The target is the flavin prenyltransferase UbiX from Escherichia coli O157:H7.

Target sequence: MKRLIVGISGASGAIYGVRLLQVLRDVTDIETHLVMSQAARQTLSLETDFSLREVQALADVTHDARDIAASISSGSFQTLGMVILPCSIKTLSGIVHSYTDGLLTRAADVVLKERRPLVLCVRETPLHLGHLRLMTQAAEIGAVIMPPVPAFYHRPQSLDDVINQTVNRVLDQFAITLPEDLFARWQGA

Starting nanobody, numbered sequentially: EVQLVESGGGLVQAGGSLRLFCAASGFAVEHRETAWLRQAPGKRREWVADIFNDGDTRYADSVKDRFTISRDNAKNTVSLQMNSLKPEDTAIYFCARLKKGSYSPENPERMEYDYWGQGTQVTVSS

Predicted starting complex, target first:
């Protein structure tokens, strides 16, 4: 059994987290563990037509962000790692400083101490120096900083194509293979 | 492996009460959504009630205020308390787990289920 922790925080881009969960529904050897921050619930409502319960029902296990005794708060609970998509500056700061006042940052802290992959899809623009320093510090402690910045070499024809490309690249960080790639990969010349 | 096993069915007089139990294995009842459905003779299976992973509950209009769905996380069971039973409540009652991504806030009758119990007969005599 392979487990992936999916965090959604309050930065713009809740649709990315929802799409990741939708795509993972069809990957039967991956058990998804969802944690949403309180701010993410508001962002979801502002940006999408998905209800909170619809998003929670996409995951195999939904954890209350206040439940610091959850399975994912323990290093002995084996996982592939964690992705936070999108990752707010608040969440990034909490991770960098091991300020684990909720399950989202606690799960990330556990993933780091166990040397499992932690992918932080930081969304903030523009960035000031303090933000850049936080990203640098996160990278120094082993996190992958992967802002959801689109690429266009696959010539997307829709917003869905742009979203899917980002989600597929996130899955690549965990070596998760879909039945079919969501975008064409460069194969070399 | 996911399994759901119903119990508590039987014969009861109109106006009486009965409590059904669903023992779950292979998943924690607080992590997924569980529903009770029923099928009367000659009729299609219909949704009766469900309980969401956060404990929130919903009921079909035909059973609202008479039936109560609840769960016991420690025993990993979901139950259905049925009060003020009517002959129209006579049916085979099924416990089922909601298929991932199938939750519908507005159309519960269209939800899909990936695992079902064997069913338990409830007969309400007039």
């Amino acid at each position: 059994m392979k487990r992936l922790i999916v965090g959604i925080s309050g930065a713009s881009g809740a649709i990315y987290g929802v799409r990741l969960l939708q795509v993972l529904r069809d990957v039967t050897d991956i058990e998804t563990h969802l944690v949403m921050s309180q701010a993410a619930r508001q962002t979801l409502s502002l940006e999408t037509d998905f209800s909170l319960r619809e998003v929670q029902a996409l995951a195999d296990v939904t954890h209350d962000a206040r439940d610091i005794a959850a399975s994912i708060s323990s290093g002995s609970f084996q996982t592939l790692g964690m992705v936070i998509l999108p990752c707010s500056i608040k969440t990034l700061s909490g991770i960098v400083h091991s300020y684990t006042d909720g399950l989202l940052t606690r799960a990330a802290d556990v993933v780091l101490k166990e040397r499992r992959p932690l992918v932080l899809c930081v969304r903030e623009t523009p960035l000031h120096l303090g933000h850049l320093r936080l990203m640098t510090q996160a990278a120094e402690i082993g996190a992958v900083i992967m802002p959801p910045v689109p690429a266009f070499y696959h010539r997307p024809q829709s917003l869905d194509d742009v979203i899917n490309q980002t989600v597929n690249r996130v899955l690549d960080q965990f070596a998760i293979t879909l039945p079919e790639d969501l975008f064409a990969r460069w194969q070399g010349a | 492996e996911v399994q759901l096993v119903e119990s508590g069915g039987g014969l009861v007089q109109a106006g009486g009460s009965l409590r059904l139990f669903c023992a779950a294995s292979g998943f924690a009842v607080e992590h997924r959504e569980t529903a009770w459905l029923r099928q009367a003779p000659g009729k299609r299976r219909e949704w009766v009630a469900d309980i969401f992973n956060d404990g929130d509950t919903r009921y079909a209009d035909s059973v609202k205020d008479r039936f109560t769905i609840s769960r016991d996380n420690a025993k990993n069971t979901v139950s259905l308390q049925m009060n003020s039973l009517k002959p129209e409540d006579t049916a085979i009652y099924f416990c089922a787990r909601l298929k991932k991504g199938s939750y519908s806030p507005e159309n519960p009758e269209r939800m899909e289920y990936d695992y079902w119990g064997q069913g338990t007969q409830v007969t309400v005599s007039s």

All structures and effects described here are computed predictions, not measurements, and real binding may differ.

## Mutant 1: Phe52Asp, Asn53Thr

In the binder's CDR2, Phe52 rests against target Arg53 and Gln56, while Asn53 grazes target Gln56 and Thr62. Mutating both is predicted to stabilize the complex, and this mutant becomes the template.

Binder Thr53 sits against target Thr62, and His31 gains a backbone hydrogen bond to it. Target Arg53 forms salt bridges with binder Asp52, Glu33 and Asp50 in place of Asp54 and Asp56. This acidic cluster may suit the arginine better, although neither mutation is tested alone.

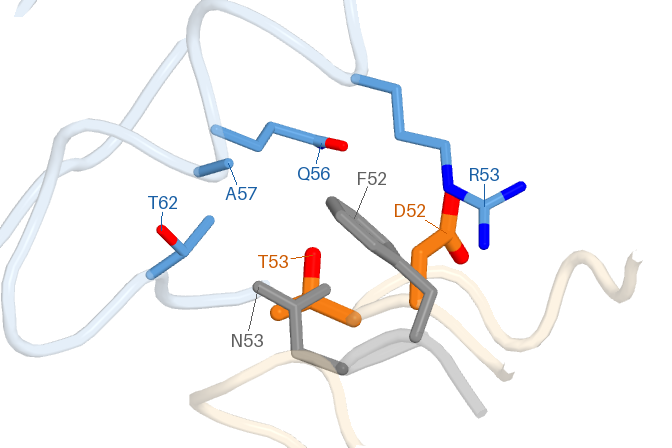
Phe52Asp and Asn53Thr near target Arg53, Gln56 and Thr62, with old side chains gray, new ones orange and target residues blue. Here and below, any dashes link polar atoms that lie close in one sampled model; only those that persist from model to model count as bonds in the text.

## Mutant 2: Glu30Gln, Ser104Asn

Glu30 in CDR1 only brushes target Thr62, and Ser104 in CDR3 has no stable contact. Predicted affinity is essentially unchanged, so the template stays. The new amides are just as peripheral, which probably explains the indifference.

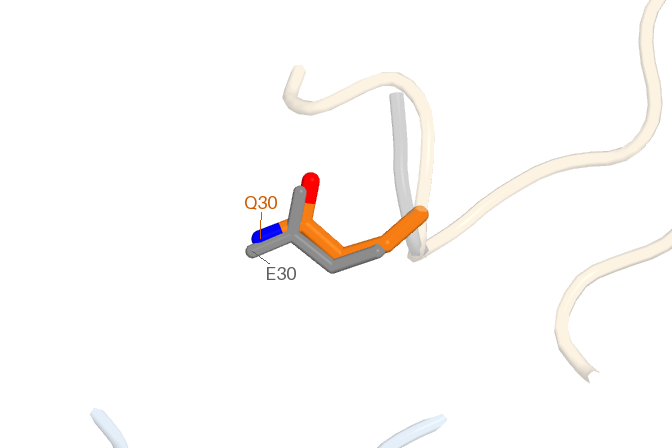
Glu30Gln, with no target residue close enough to draw.

## Mutant 3: Glu30Gln, Thr34Val, Tyr103Thr

Binder Glu30 grazes target Thr62, Thr34 in CDR1 has no lasting contact, and Tyr103 in CDR3 lies against target Arg53 and Glu54. The mutant is a far poorer predicted binder and is discarded.

It cannot be placed reliably on the target. Since Glu30Gln is tolerated in mutant 2, suspicion falls on the other two mutations.

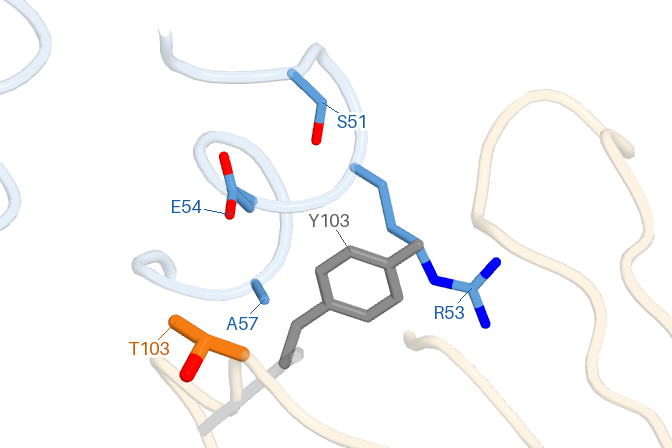
Tyr103Thr near target Arg53, Glu54 and Ala57.

## Mutant 4: Asp52Trp, Thr53Asn, Ser104Asn

Binder Asp52 pairs with target Arg53, Thr53 contacts target Thr62, and Ser104 has no regular partner. The modelled interaction gets much weaker, and the template is retained.

No dependable binding geometry emerges. A bulky, neutral tryptophan cannot keep the salt bridge, one plausible cause among these changes.

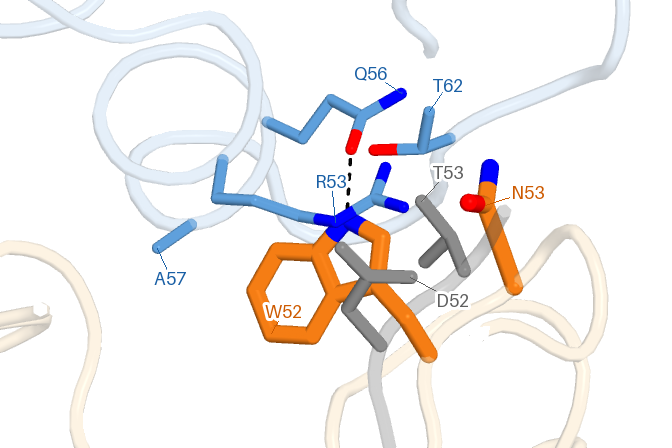
Asp52Trp and Thr53Asn near target Arg53, Gln56 and Thr62.

## Mutant 5: Ala28Thr, Asp52Glu, Pro105Arg

Ala28 in CDR1 makes no persistent contact, binder Asp52 bridges to target Arg53, and Pro105 in CDR3 leans on target Glu54. Together the mutations are expected to reduce affinity sharply and are dropped.

The binder's placement is uncertain, so contacts cannot explain the loss. Glutamate's extra length or the removal of a loop-stiffening proline could contribute.

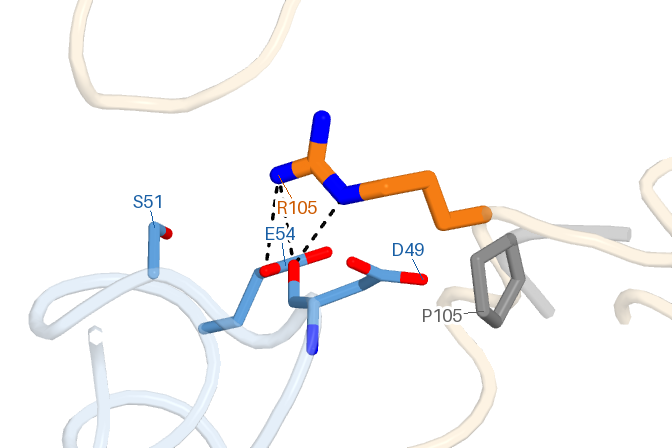
Pro105Arg near target Asp49, Ser51 and Glu54, with the old binder overlaid on the new pose.

## Mutant 6: Tyr103Thr, Glu106Asp

Within CDR3, Tyr103 contacts target Arg53 and Glu54, whereas Glu106 has no steady partner. This pair is predicted to destabilize the complex and is not kept.

Binder Thr103 still reaches both residues, plus target Ala57. Binder Glu33 settles against target Arg53, and Thr53 gains a hydrogen bond to target Gln56. These contacts do not account for the decline.

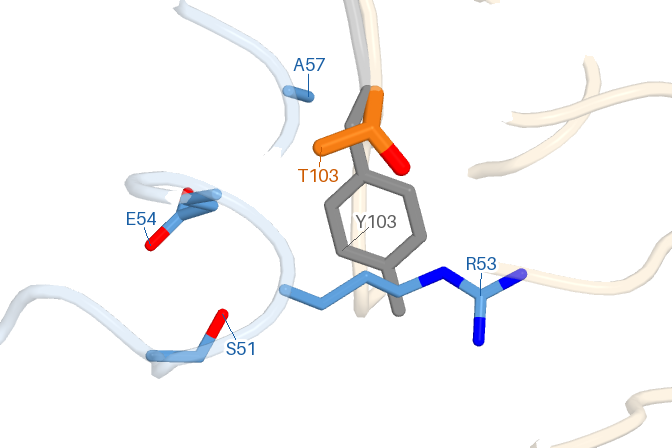
Tyr103Thr beside target Ser51, Arg53, Glu54 and Ala57.

## Mutant 7: Glu33Ile, Tyr103Thr, Ser104Asn

Glu33 in CDR1 forms a salt bridge with target Arg53, binder Tyr103 lies on target Arg53 and Glu54, and Ser104 lacks a stable contact. The modelled interaction gets stronger, and all three mutations enter the template.

Binder Ile33 packs against target Arg53, while Thr103 only skims target Glu54 and Asn104 remains unengaged. Target Gln56 gains contact with binder Asp52 and a hydrogen bond from Thr53. Less favorably, binder Arg32 leaves target Asp60, and binder Asp54 nears the like-charged target Asp64. With two other acids already serving the arginine, nonpolar contact may be worth more than a third, but Glu33Ile is not isolated.

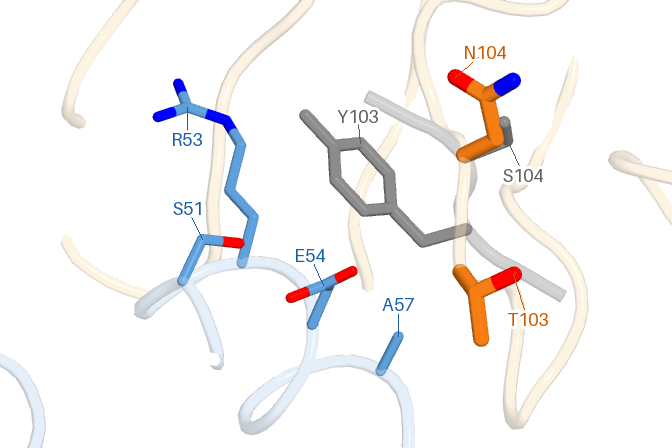
Tyr103Thr and Ser104Asn near target Arg53, Glu54 and Ala57.

## Mutant 8: Ile33His, Thr57Tyr

Binder Ile33 rests on target Arg53, which Thr57 in CDR2 touches lightly. The result is a much poorer predicted binder, leaving the template in place.

The complex has no trustworthy arrangement. Histidine may fit against the arginine less well than isoleucine, or tyrosine may crowd it.

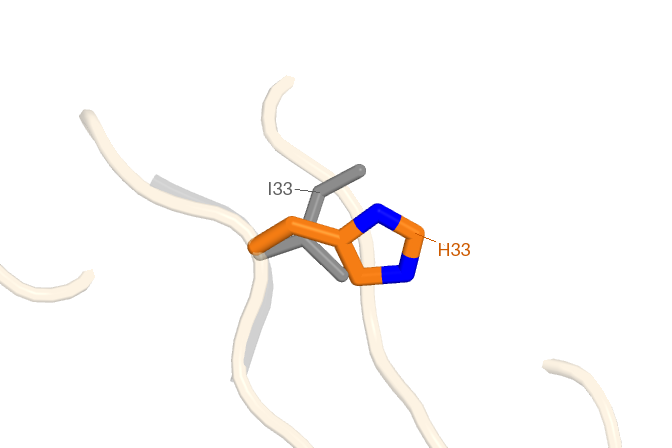
Ile33His, with the old binder overlaid on the new pose and no target residue near enough to draw.

## Mutant 9: Ile33Glu, Thr53Asn, Pro105Glu

Binder Ile33 contacts target Arg53, Thr53 engages target Gln56 and Thr62, and Pro105 now has no steady contact. These mutations are predicted to destabilize the complex greatly and are rejected.

No reliable pose results. Two mutations restore starting residues, possibly undoing earlier gains, while binder Glu105 might be repelled by target Glu54.

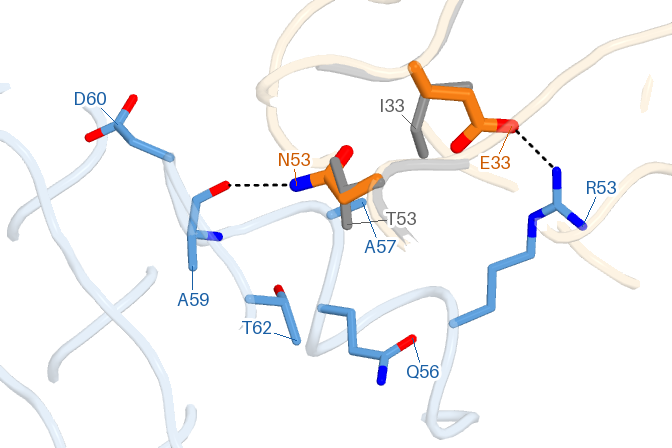
Thr53Asn and Ile33Glu near target Arg53, Gln56 and Thr62, with the old binder overlaid on the new pose.

## Mutant 10: His31Ser, Thr53Tyr

His31 in CDR1 lies against target Val61 and His63 and shares a backbone hydrogen bond with target Thr62. Binder Thr53 contacts the same threonine and hydrogen-bonds to target Gln56. A large reduction in affinity is expected, so the template stands.

The binding mode is unresolved. Serine probably loses the ring's packing, and tyrosine may be too large for the threonine's site.

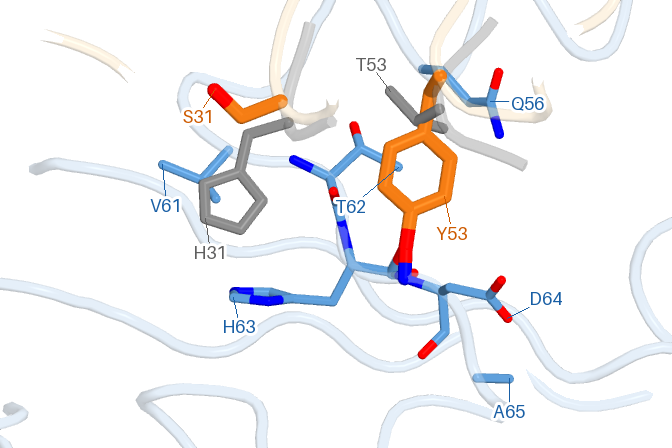
Thr53Tyr and His31Ser near target Gln56, Val61, Thr62 and His63.

## Mutant 11: Asp50Glu, Thr103Asn

Asp50 in CDR2 forms a salt bridge with target Arg53, and binder Thr103 grazes target Glu54. The modelled interaction becomes far weaker, and neither mutation is retained.

Binder Glu50 keeps the bridge and Asn103 hydrogen-bonds to target Glu54. Binder Lys100 and Met111 also gain contacts, with target Arg25 and Arg53 respectively. However, that latter arginine loses binder Ile33 and Asp52, suggesting that the longer acid disturbs its surroundings, though Thr103Asn may share responsibility.

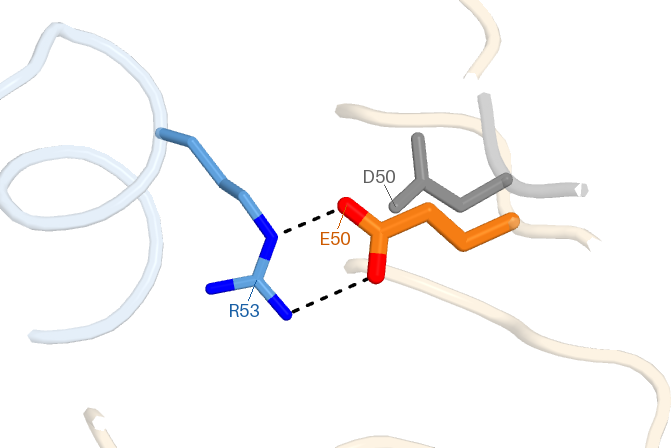
Asp50Glu beside target Arg53.

## Mutant 12: Asp52Tyr, Asp54Asn, Thr103Asn

Binder Asp52 pairs with target Arg53, and Thr103 skims target Glu54. Asp54 in CDR2 bridges to target Arg41 and hydrogen-bonds with target Gln56 and Arg66. The combination is predicted to destabilize the complex severely and is set aside.

With no credible placement to inspect, the likeliest explanation is the removal of two acids facing target arginines.

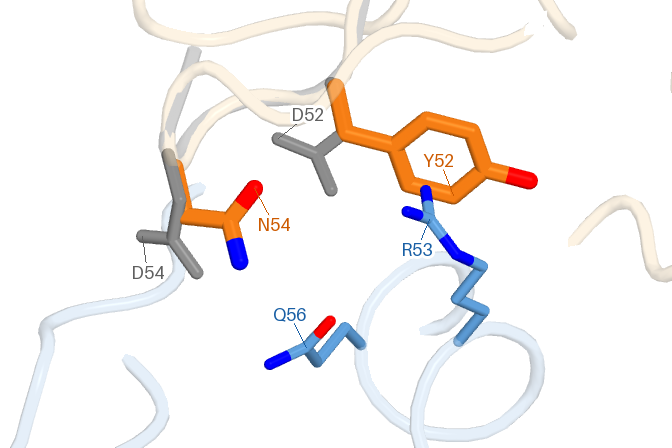
Asp54Asn and Asp52Tyr near target Arg53 and Gln56, with the old binder overlaid on the new pose.

## Mutant 13: Glu106Asp, Arg110Asn

Neither Glu106 nor Arg110, both in CDR3, contacts the target consistently. The mutations are expected to enhance affinity, and both join the template.

Binder Asp106 brushes target Ser51 and Arg53, while Asn110 stays unengaged. Nearby, binder Asn104 gains a backbone hydrogen bond with target Glu54, and Pro105 settles onto target Arg53 and Glu54. The benefit therefore seems indirect, perhaps through a shift in the loop.

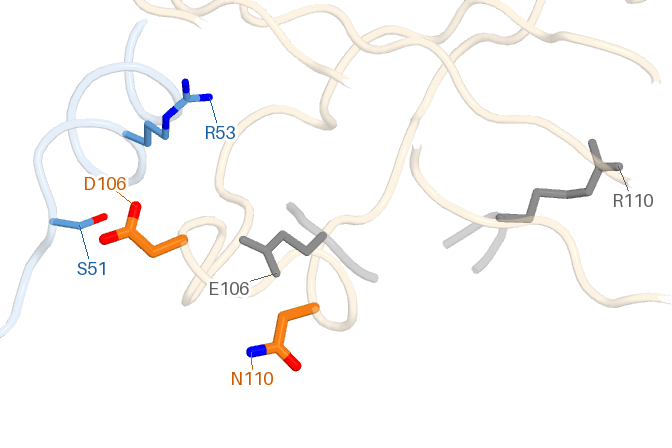
Glu106Asp and Arg110Asn with target Ser51 and Arg53, the old binder overlaid on the new pose.

## Mutant 14: Arg58Tyr, Lys100Tyr

Arg58 in CDR2 lies against target Arg53 despite their like charges. Lys100 in CDR3 contacts target Leu58 and forms a salt bridge with target Asp60. This mutant is a far poorer predicted binder and is not adopted.

Its position on the target is undetermined. Losing the lysine's salt bridge may outweigh any relief of repulsion between the arginines.

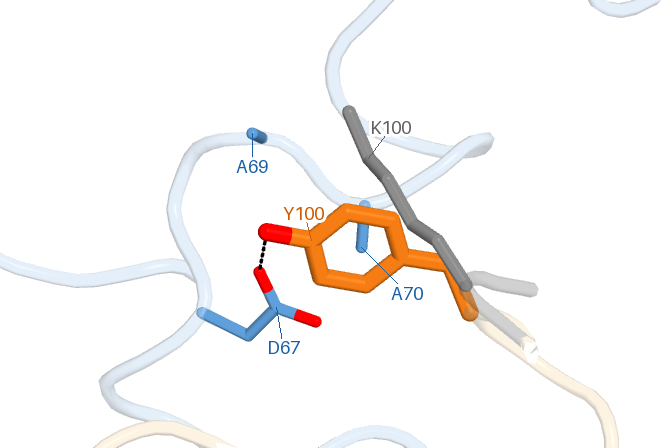
Lys100Tyr near target Asp67, Ala69 and Ala70, with the old binder overlaid on the new pose.

## Final design and interface preferences

Mutant 13 is the best overall and a far better predicted binder than the start. It carries Glu33Ile, Phe52Asp, Asn53Thr, Tyr103Thr, Ser104Asn, Glu106Asp and Arg110Asn, and its interface is modelled with confidence.

Final sequence: EVQLVESGGGLVQAGGSLRLFCAASGFAVEHRITAWLRQAPGKRREWVADIDTDGDTRYADSVKDRFTISRDNAKNTVSLQMNSLKPEDTAIYFCARLKKGSTNPDNPENMEYDYWGQGTQVTVSS

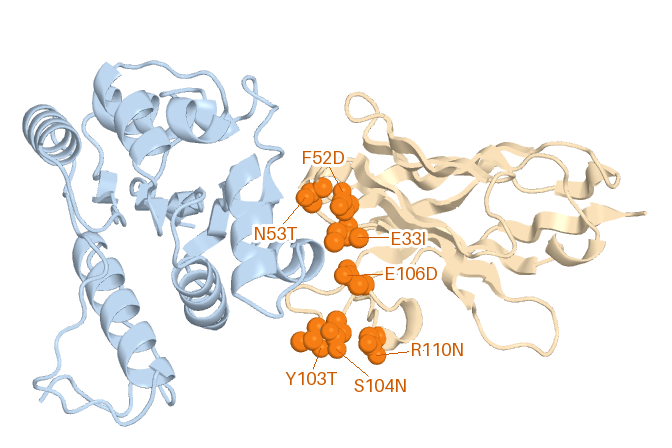
The final complex, with the target pale blue, the binder pale orange and side chains that differ from the start as orange spheres.

The predictions favor surrounding target Arg53 with short acids at binder positions 50 and 52 and nonpolar contacts from Ile33 and Pro105. In the final model, Asp50 supplies the salt bridge while Asp52 rests against target Arg53 and Gln56. The favored binder also has a small hydroxyl side chain at 53 for target Gln56 and Thr62, and His31 against target Val61. Binder Asp54 and Lys100 complement the charges of target Arg41 and Asp60, while binder positions 31, 101 and 104 make backbone hydrogen bonds with target Thr62, Ala57 and Glu54.

The predictions disfavor aromatics at binder positions 52 and 53, longer acids at 50 and 52, and charge removal at 54 or 100. Because every mutant combines mutations, these single-position preferences remain inferences.